Target, dynein light chain from Sarcocystidae: MSLAKPVVRQADMDPAEVDFFINEATQALEICSTEQAVATYLKQQIQKRAEGAGGSTAWHVIVGRNFASNLTHETDHYLYFYIGQTGFLVWRTP

Starting antibody Fv, with its heavy chain (HC) and light chain (LC) each numbered sequentially: VH: QVQLQQSGPELEKPGASVKISCKASGYTIADHYMNWVKQSHGKSLEWIGLIKDSIEFISYNQKFRGKATLTVDKSSSTAYMDLLSLTSEDSAVYFCARSDLLTSALDYWGSGTPVTVSS VL: DIELTQSPAIMSASPGEKVTMTCSASSSVSSVHWYQQKSGTSPKRWIYDTSNLASGVPGRFSGSGSGNSYSLTISSVEAEDDATYYCQQTGKLPLTFGSGTKVEIK

The predicted pose of the binder on its target:
């Protein structure tokens, strides 16, 4: 069994953060049994990283298969990607 | 050990295109960001863009949209940059450089490919 | 785009002198990286995440700063330090470099 290749759809974010979020999302899919748990896990890891760097903790996460969004985000803090058929939308607000 | 071997110097006429290669050894090319950097007159460094094939992510500096195209060929472990519609302003040394996965700092650099566009 | 302004553009120093150069960002960033480039060669990663020395970098080099203001210091310059030093930020796309500080050792 293997997880599908991650695919970035849109990114406005530090490349190292893109990697961090994708790696944490991959781990979340391996250890969590529901999309709600995946979203919670990922948000916790993102906020932990942000607090360590002295940054904002107002991050938001959507996990699911079929969704659309229209939102306003802080510049350079938006990431939309898939792992298999599971979509991940991550963004920060001031 | 990581090495980035770039293709040799290019001399071209205005309006031509050139394809610069960067062969990676010592790691899996698709699993790291490959950056391209322009250095004009041995002075300023300008980031052109990056590509990470394993996550299908490409980002361009807006200044180079339509000028540069980045690709990766996993089977040959080679990254490419195509420069289109060359002008004298494109004369520079072009580097490939790999991002460190944790910091995004450019930890390994190619030797550089000089491109000269004659009038 | 975040503009990184390096100062001075050029400096001269005698062996043993302390040298400090600065990198000012137009908007706050979390950290900067520094590269050393000698004539005719590729840049080398020198300092990353503001203050961490890359492998093989002599201990006389140090980096510091936060927010909009960062610096690289050489406590006692040596002839081999003759090079151009560039700062870089990676927190915002497009990635940007400073204009460079050329250090000439007498």
């Amino acid at each position: 069994m293997s997880l599908a290749k991650p695919v970035v759809r849109q990114a406005d974010m530090d490349p190292a953060e893109v990697d961090f979020f994708i790696n944490e999302a991959t781990q979340a899919l391996e250890i969590c049994s529901t999309e709600q748990a995946v979203a919670t896990y990922l948000k916790q890891q993102i906020q932990k990283r942000a607090e360590g760097a002295g940054g904002s903790t107002a991050w938001h996460v959507i996990v699911g298969r079929n969704f659309a969004s229209n939102l306003t985000h802080e510049t350079d803090h938006y990431l939309y990607f898939y792992i298999g058929q599971t979509g991940f939308l991550v963004w920060r607000t001031p | 050990q990581v090495q980035l071997q770039q293709s040799g110097p290019e001399l071209e006429k205005p309006g031509a295109s050139v394809k610069i290669s960067c062969k990676a050894s010592g790691y899996t090319i698709a699993d790291h960001y490959m950056n391209w950097v322009k250095q004009s007159h041995g002075k300023s460094l300008e980031w052109i863009g990056l590509i990470k094939d394993s996550i299908e992510f490409i980002s361009y500096n807006q200044k180079f949209r339509g000028k540069a195209t980045l690709t990766v060929d996993k089977s040959s472990s080679t990254a490419y940059m195509d420069l289109l519609s060359l002008t004298s302003e494109d004369s520079a040394v072009y580097f490939c450089a790999r991002s460190d996965l944790l910091t995004s700092a450019l930890d390994y650099w190619g030797s550089g490919t000089p491109v000269t566009v004659s009038s | 785009d975040i503009e990184l302004t390096q100062s001075p553009a050029i400096m001269s120093a005698s062996p043993g002198e302390k040298v400090t150069m600065t990198c000012s960002a137009s908007s706050s960033v979390s950290s900067v990286h520094w590269y050393q480039q000698k004539s005719g060669t590729s840049p080398k990663r020198w300092i990353y995440d503001t203050s961490n020395l890359a492998s093989g970098v002599p201990g006389r080099f140090s980096g510091s700063g936060s927010g909009n203001s960062y610096s690289l210091t050489i406590s006692s310059v040596e002839a081999e330090d003759d090079a151009t030093y560039y700062c870089q930020q990676t927190g915002k796309l497009p990635l940007t470099f400073g204009s460079g500080t050329k250090v000439e050792i007498k």

Every structure and outcome below is a model's prediction, and none is a laboratory measurement.

## Round 1

With HC I55S/L101F and LC L95N, predicted affinity falls sharply. The model cannot place the variant reliably. HC I55, in CDR-H2, lies against target P6, V8 and I22 and shares a backbone hydrogen bond with V8, so serine probably leaves a hydrophobic patch uncovered. HC L101 only grazes the target and LC L95 makes no stable contact, though either mutation could contribute.

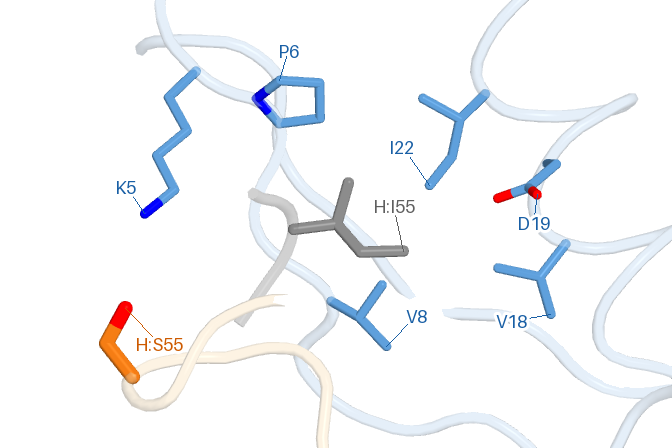
HC I55S overlaid on the starting pose near target P6, V8 and I22, with the old side chain gray, the new one orange and target residues blue. Throughout, dashed lines are the polar contacts of just the one model drawn; a bond that most other predictions lack is treated as absent in the text.

## Round 2

HC Y33W/I55V improves the modelled interface and becomes the working design. HC W33 keeps the tyrosine's hydrogen bonds to target D19 and the P15 backbone, while its larger ring adds nonpolar contact with V18. HC V55 gives up I22 but retains P6, V8 and the backbone bond. LC T90 also gains a hydrogen bond to target D14. Better coverage of the target helix may explain the gain, but neither mutation is tested alone.

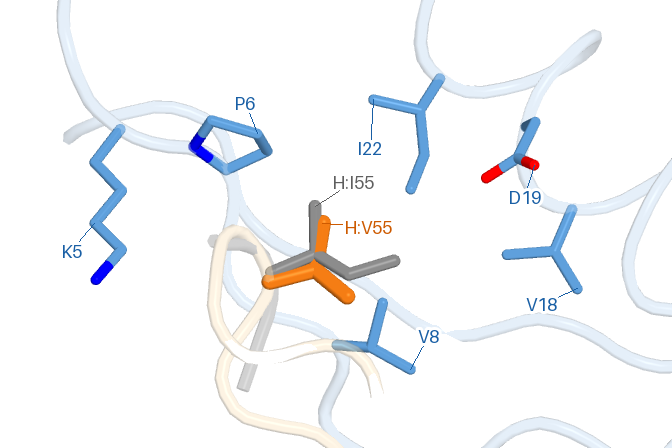
HC I55V beside target P6, V8 and I22.

## Round 3

HC K52P/S54L is a much poorer predicted binder, and its placement is uncertain. Proline removes the salt bridge from HC K52 to target D19 and may distort CDR-H2. HC S54 only brushes target K5 and P6, so leucine has little to displace.

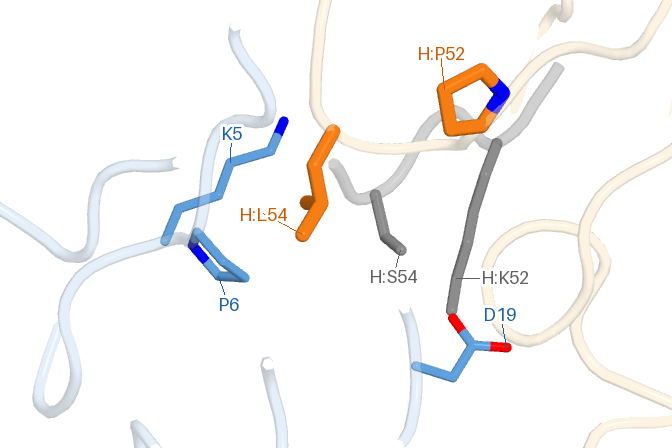
HC K52P/S54L overlaid on the earlier pose, with target K5, P6 and D19.

## Round 4

The modelled interface deteriorates severely with HC F57L/L102M. No dependable binding mode emerges. HC F57 rests on a target strand at V8, Q10 and A11, which a flat ring probably covers better than a branched leucine. HC L102 is peripheral, near target A16 and R49.

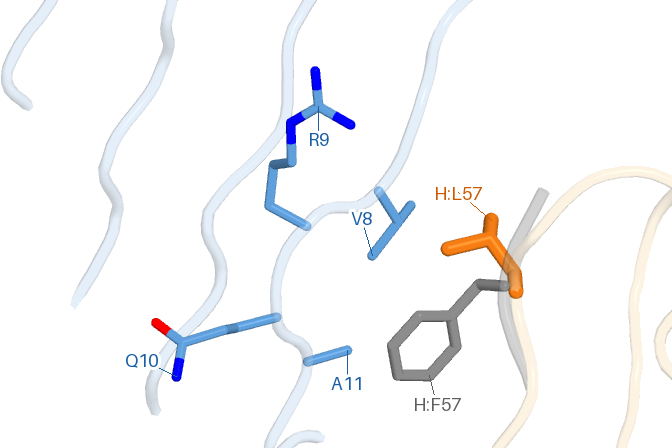
HC F57L overlaid on the earlier pose, along target V8 to A11.

## Round 5

HC L50G/L101F is far less likely to bind, by the model, which finds no convincing pose. Both leucines make only light contact, HC L50 with target P15 and HC L101 with A16 and D19, so lost contacts explain little. Glycine may leave a cavity beside P15, or phenylalanine may crowd CDR-H3.

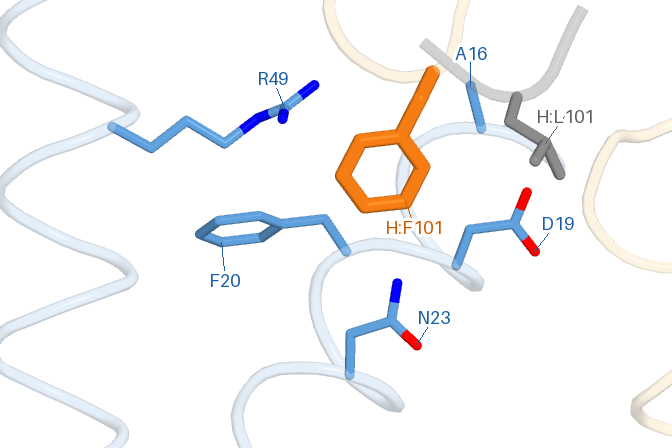
HC L101F near target A16, D19, F20 and N23.

## Round 6

Predicted affinity rises with HC S54Y/L102Q and LC G91Y, and all three are carried forward. LC G91 scarcely reaches the target, whereas LC Y91 lies against H77 and R92, hydrogen bonds to R92 and makes a backbone hydrogen bond to H77. HC Y54 turns a glancing contact into packing against target K5 and P6, with a backbone bond to K5. HC Q102 stays marginal. Elsewhere, HC F57 reaches target R9 and LC L93 reaches D12. The tyrosines plausibly help by filling underused edges of the site.

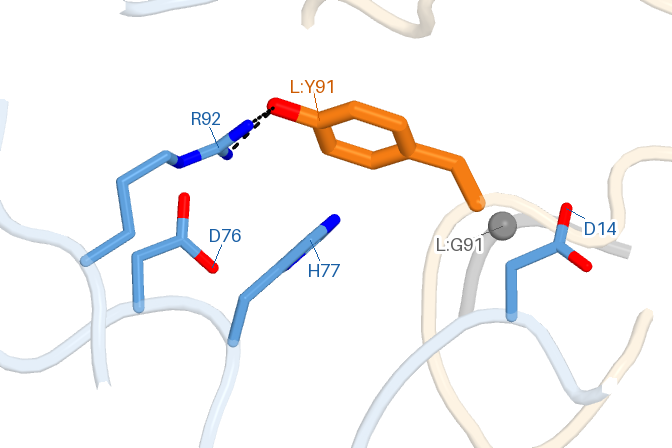
LC G91Y with target D14, D76, H77 and R92.

## Round 7

HC V55F/F57H with LC K92Q makes a far poorer predicted binder that the model cannot dock with confidence. Phenylalanine may be too bulky for the space HC V55 occupies at target P6 and V8. Histidine offers a smaller, more polar ring than HC F57 to target V8 through A11, and glutamine cannot keep the salt bridge from LC K92 to target D76.

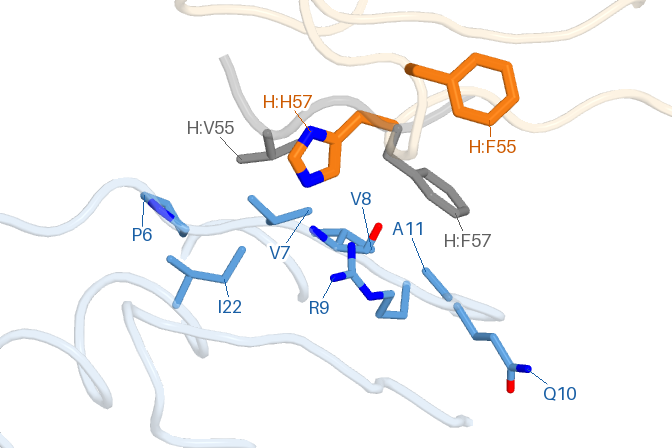
HC V55F/F57H overlaid on the earlier pose, along target P6 to A11.

## Round 8

HC L101Y/T103A with LC Y91W lowers predicted affinity steeply. LC W91 still lies against target H77 and R92 but loses the hydrogen bond to R92, suggesting that the tyrosine hydroxyl matters. HC Y101 gains contact with target D19 and a hydrogen bond to N23, HC A103 remains marginal, and HC S104 loses its packing against P15. These modest shifts do not fully explain so large a fall.

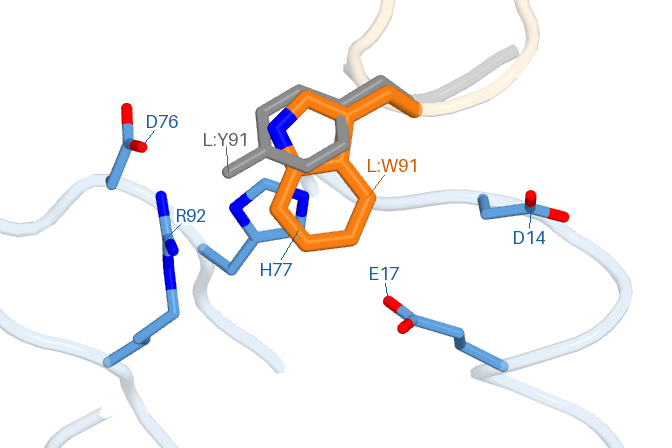
LC Y91W with target D14, H77 and R92.

## Round 9

Combining HC Y54V with LC L93P gives a poorer predicted binder. HC V54 only skims target K5 and P6, losing the tyrosine's packing and backbone bond. LC P93 touches target D12 and M13 but lacks the leucine's backbone hydrogen bond to D12, consistent with proline having no amide hydrogen to donate.

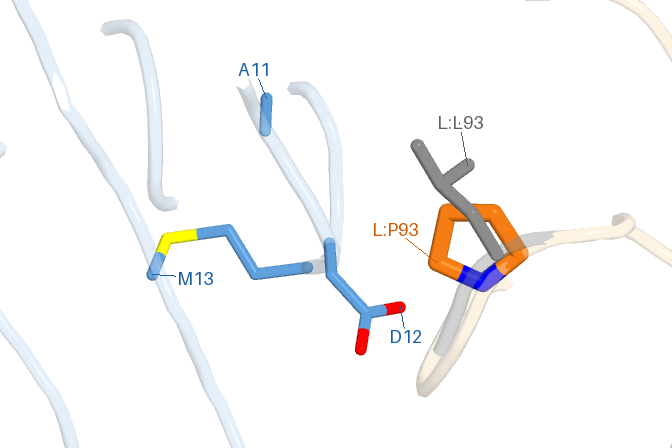
LC L93P beside target A11, D12 and M13.

## Round 10

By the model, HC L101F with LC L93K is much less likely to bind. Its pose is unresolved. Lysine might seem a good partner for target D12, but LC L93 engages that residue through packing and a backbone bond, neither of which needs a charge. HC L101F has now appeared in three strongly disfavored variants, always with other mutations.

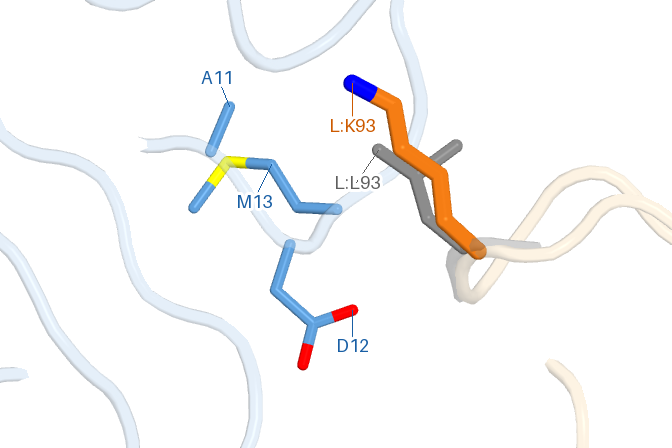
LC L93K overlaid on the earlier pose, beside target A11, D12 and M13.

## Round 11

HC L50I/L101S is a better predicted binder and takes over as the working design. HC I50 sits against target P15 as leucine did, HC S101 remains in slight contact with A16 and D19, and HC S104 loses its packing against P15. The contacts do not explain the gain. A small residue at HC 101 may ease the fit of CDR-H3, in keeping with the poor results for aromatic rings there.

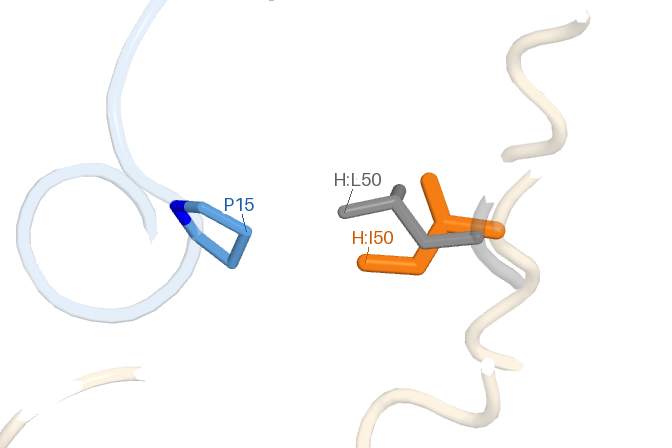
HC L50I next to target P15.

## Round 12

Predicted affinity falls with HC Y54W/V55L/S104G. HC W54 keeps contact with target K5 and P6 and makes a backbone bond to K5, while HC L55 adds contact with I22. However, HC G104 loses the serine's hydrogen bonds to target D14 and the A16 backbone. HC E56 also loses packing against target K5, and HC F57 against R9. The added bulk apparently cannot offset these losses.

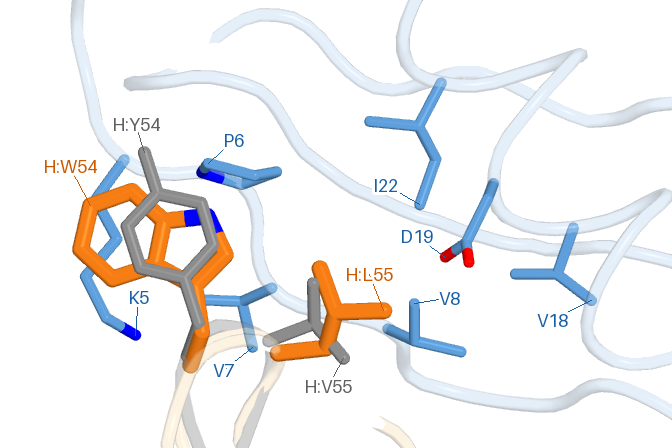
HC Y54W/V55L with target K5, P6, V8 and I22.

## Round 13

HC I50M/K52N/Y54D causes a large drop in predicted affinity and leaves no trustworthy pose. Asparagine cannot reproduce the salt bridge from HC K52 to target D19, and aspartate removes the HC Y54 ring from K5 and P6. Together they make CDR-H2 more negative, which probably suits the acidic D19 poorly. Methionine also replaces the more rigid HC I50 at target P15.

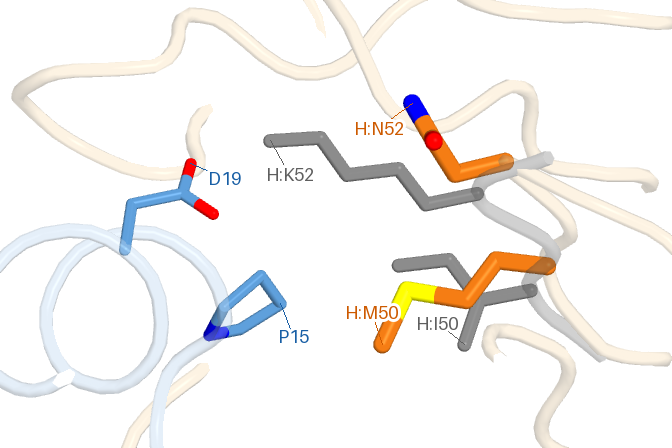
HC I50M/K52N overlaid on the earlier pose, with target P15 and D19.

## Round 14

With HC F57Y and LC T90R/L93A, the modelled interface deteriorates greatly, and the antibody's position becomes uncertain. LC T90 hydrogen bonds to target D14, and arginine, despite its complementary charge, may be too long to do the same. Alanine trims the LC L93 side chain that rests against target D12. Tyrosine adds a hydroxyl that the HC F57 site along target V8 to A11 may not accommodate.

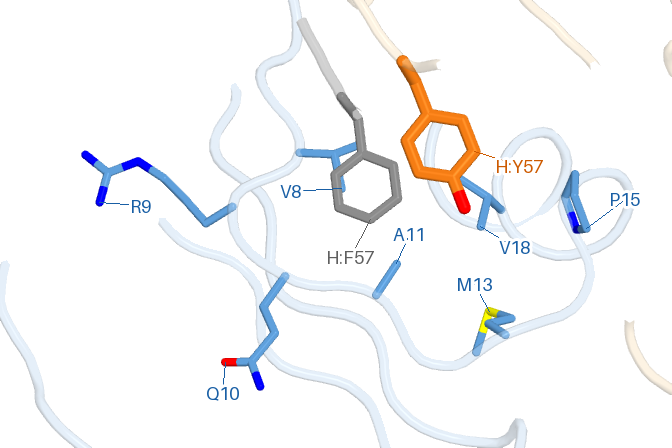
HC F57Y with target V8 to A11, M13, P15 and V18.

## Round 15

HC E56K with LC T90L/Y91W is far less likely to bind, according to the model, and has no reliable pose. HC E56 lies against target K5 and V7 and forms a salt bridge with K5, so lysine would turn attraction into repulsion. The LC mutations remove the hydroxyls of T90 and Y91, which hydrogen bond to target D14 and R92, respectively.

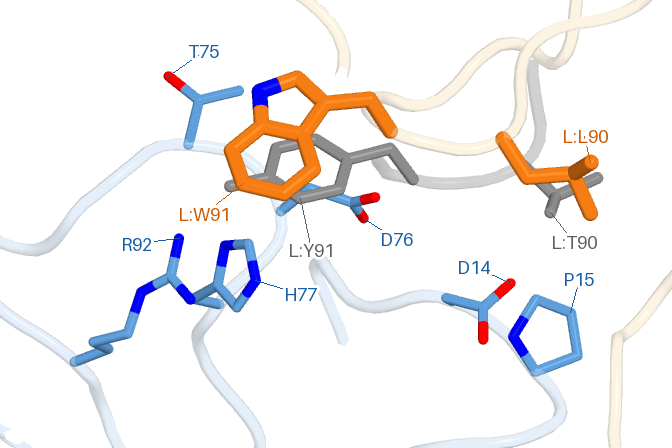
LC T90L/Y91W with target D14, P15, H77 and R92.

## Round 16

The modelled interface deteriorates with HC Y54K and LC T90V/L93F. HC K54 makes only faint contact with target K5 and P6. LC V90 resembles threonine in shape but cannot hydrogen bond to target D14. LC F93 keeps a backbone bond to target D12 and extends to A11 and P15, while HC S104 regains P15 and HC F57 loses R9. The lost ring and hydroxyl seem to outweigh the new packing.

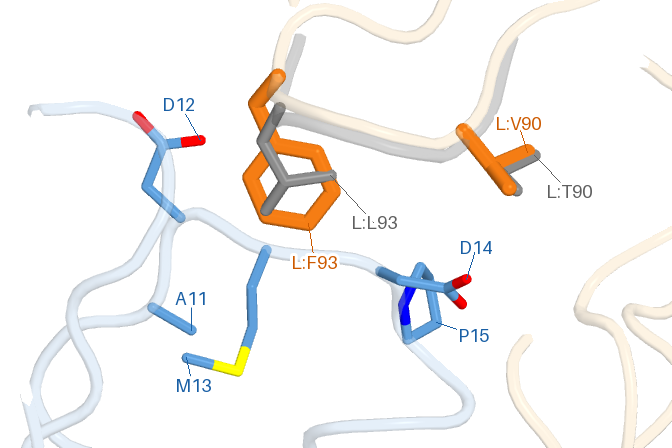
LC T90V/L93F along target A11 to P15.

## Round 17

HC S101M/T103W sharply reduces predicted affinity, and the model settles on no clear pose. HC S101 lightly touches target A16 and D19, and HC T103 lightly touches D14 and A16. Such sparse contact need not mean spare room, since larger side chains may displace CDR-H3 and the bonds made by neighboring HC S104.

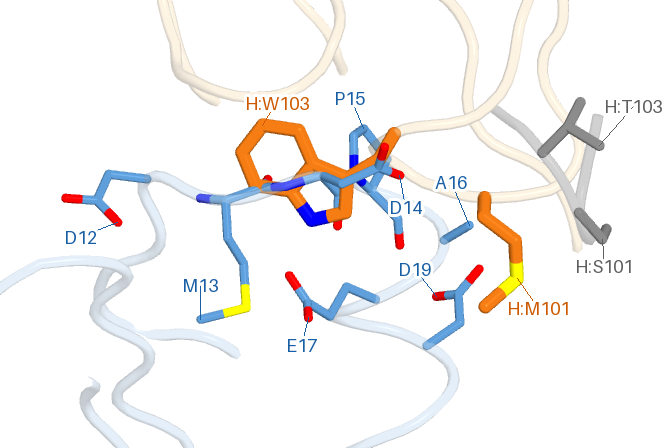
HC S101M/T103W overlaid on the earlier pose, near target D14, A16 and D19.

## Round 18

HC W33Y with LC Y91R yields a much poorer predicted binder. HC Y33 restores its original contacts, keeping the bonds to target P15 and D19 but giving up V18. LC R91 hydrogen bonds to target H77, yet loses the tyrosine's packing there, its backbone bond with D14 and its bond to R92. It also brings a positive charge close to target R92, a likely source of repulsion. HC F57 loses target R9 and Q10, and LC L93 loses its backbone bond with D12.

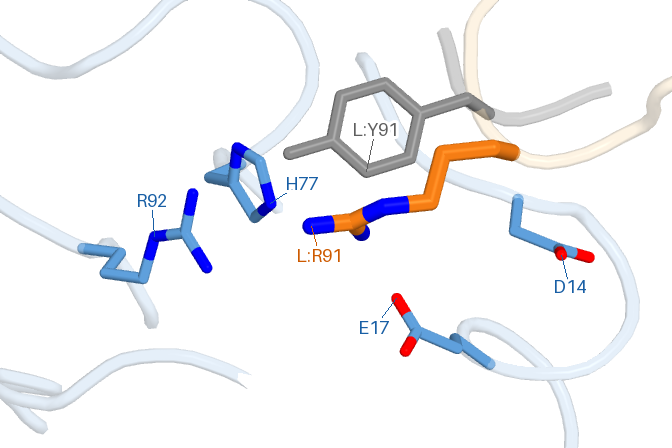
LC Y91R with target D14, H77 and R92.

## Final design

The best design is that of round 11, carrying HC Y33W/L50I/S54Y/I55V/L101S/L102Q and LC G91Y. It is a far better predicted binder than the starting antibody, and its interface is modelled with confidence.

Final sequence: VH: QVQLQQSGPELEKPGASVKISCKASGYTIADHWMNWVKQSHGKSLEWIGIIKDYVEFISYNQKFRGKATLTVDKSSSTAYMDLLSLTSEDSAVYFCARSDSQTSALDYWGSGTPVTVSS VL: DIELTQSPAIMSASPGEKVTMTCSASSSVSSVHWYQQKSGTSPKRWIYDTSNLASGVPGRFSGSGSGNSYSLTISSVEAEDDATYYCQQTYKLPLTFGSGTKVEIK

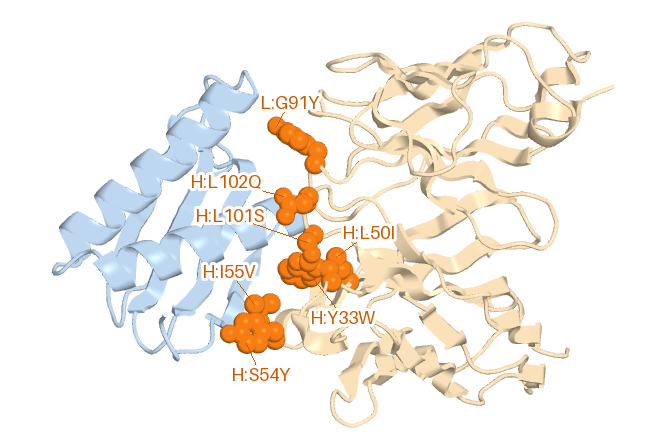
The final complex, with the target pale blue, the binder pale orange and side chains that differ from the start as orange spheres.

## What the predictions favor

Every round combines mutations, so preferences at single positions are inferences. Along target K5 to A11, the predictions favor a largely hydrophobic CDR-H2, with tyrosine at HC 54, a compact aliphatic residue at HC 55 pairing its backbone with V8, and phenylalanine at HC 57. Around target P15 and V18, they favor tryptophan at HC 33, which also hydrogen bonds to D19, and a branched hydrophobic residue at HC 50.

Salt bridges from HC K52 to target D19 and from HC E56 to target K5 flank these contacts. Target D14 is best met by short hydroxyl side chains, HC S104 and LC T90. Tyrosine at LC 91 supplies a ring for target H77 and a hydroxyl for R92, while leucine at LC 93 provides packing and a backbone bond at D12.

The model disfavors variants with bulky residues at HC 101 or 103, proline at HC 52 or LC 93, loss of these hydroxyls or salt bridges, or positive charge beside target K5 or R92.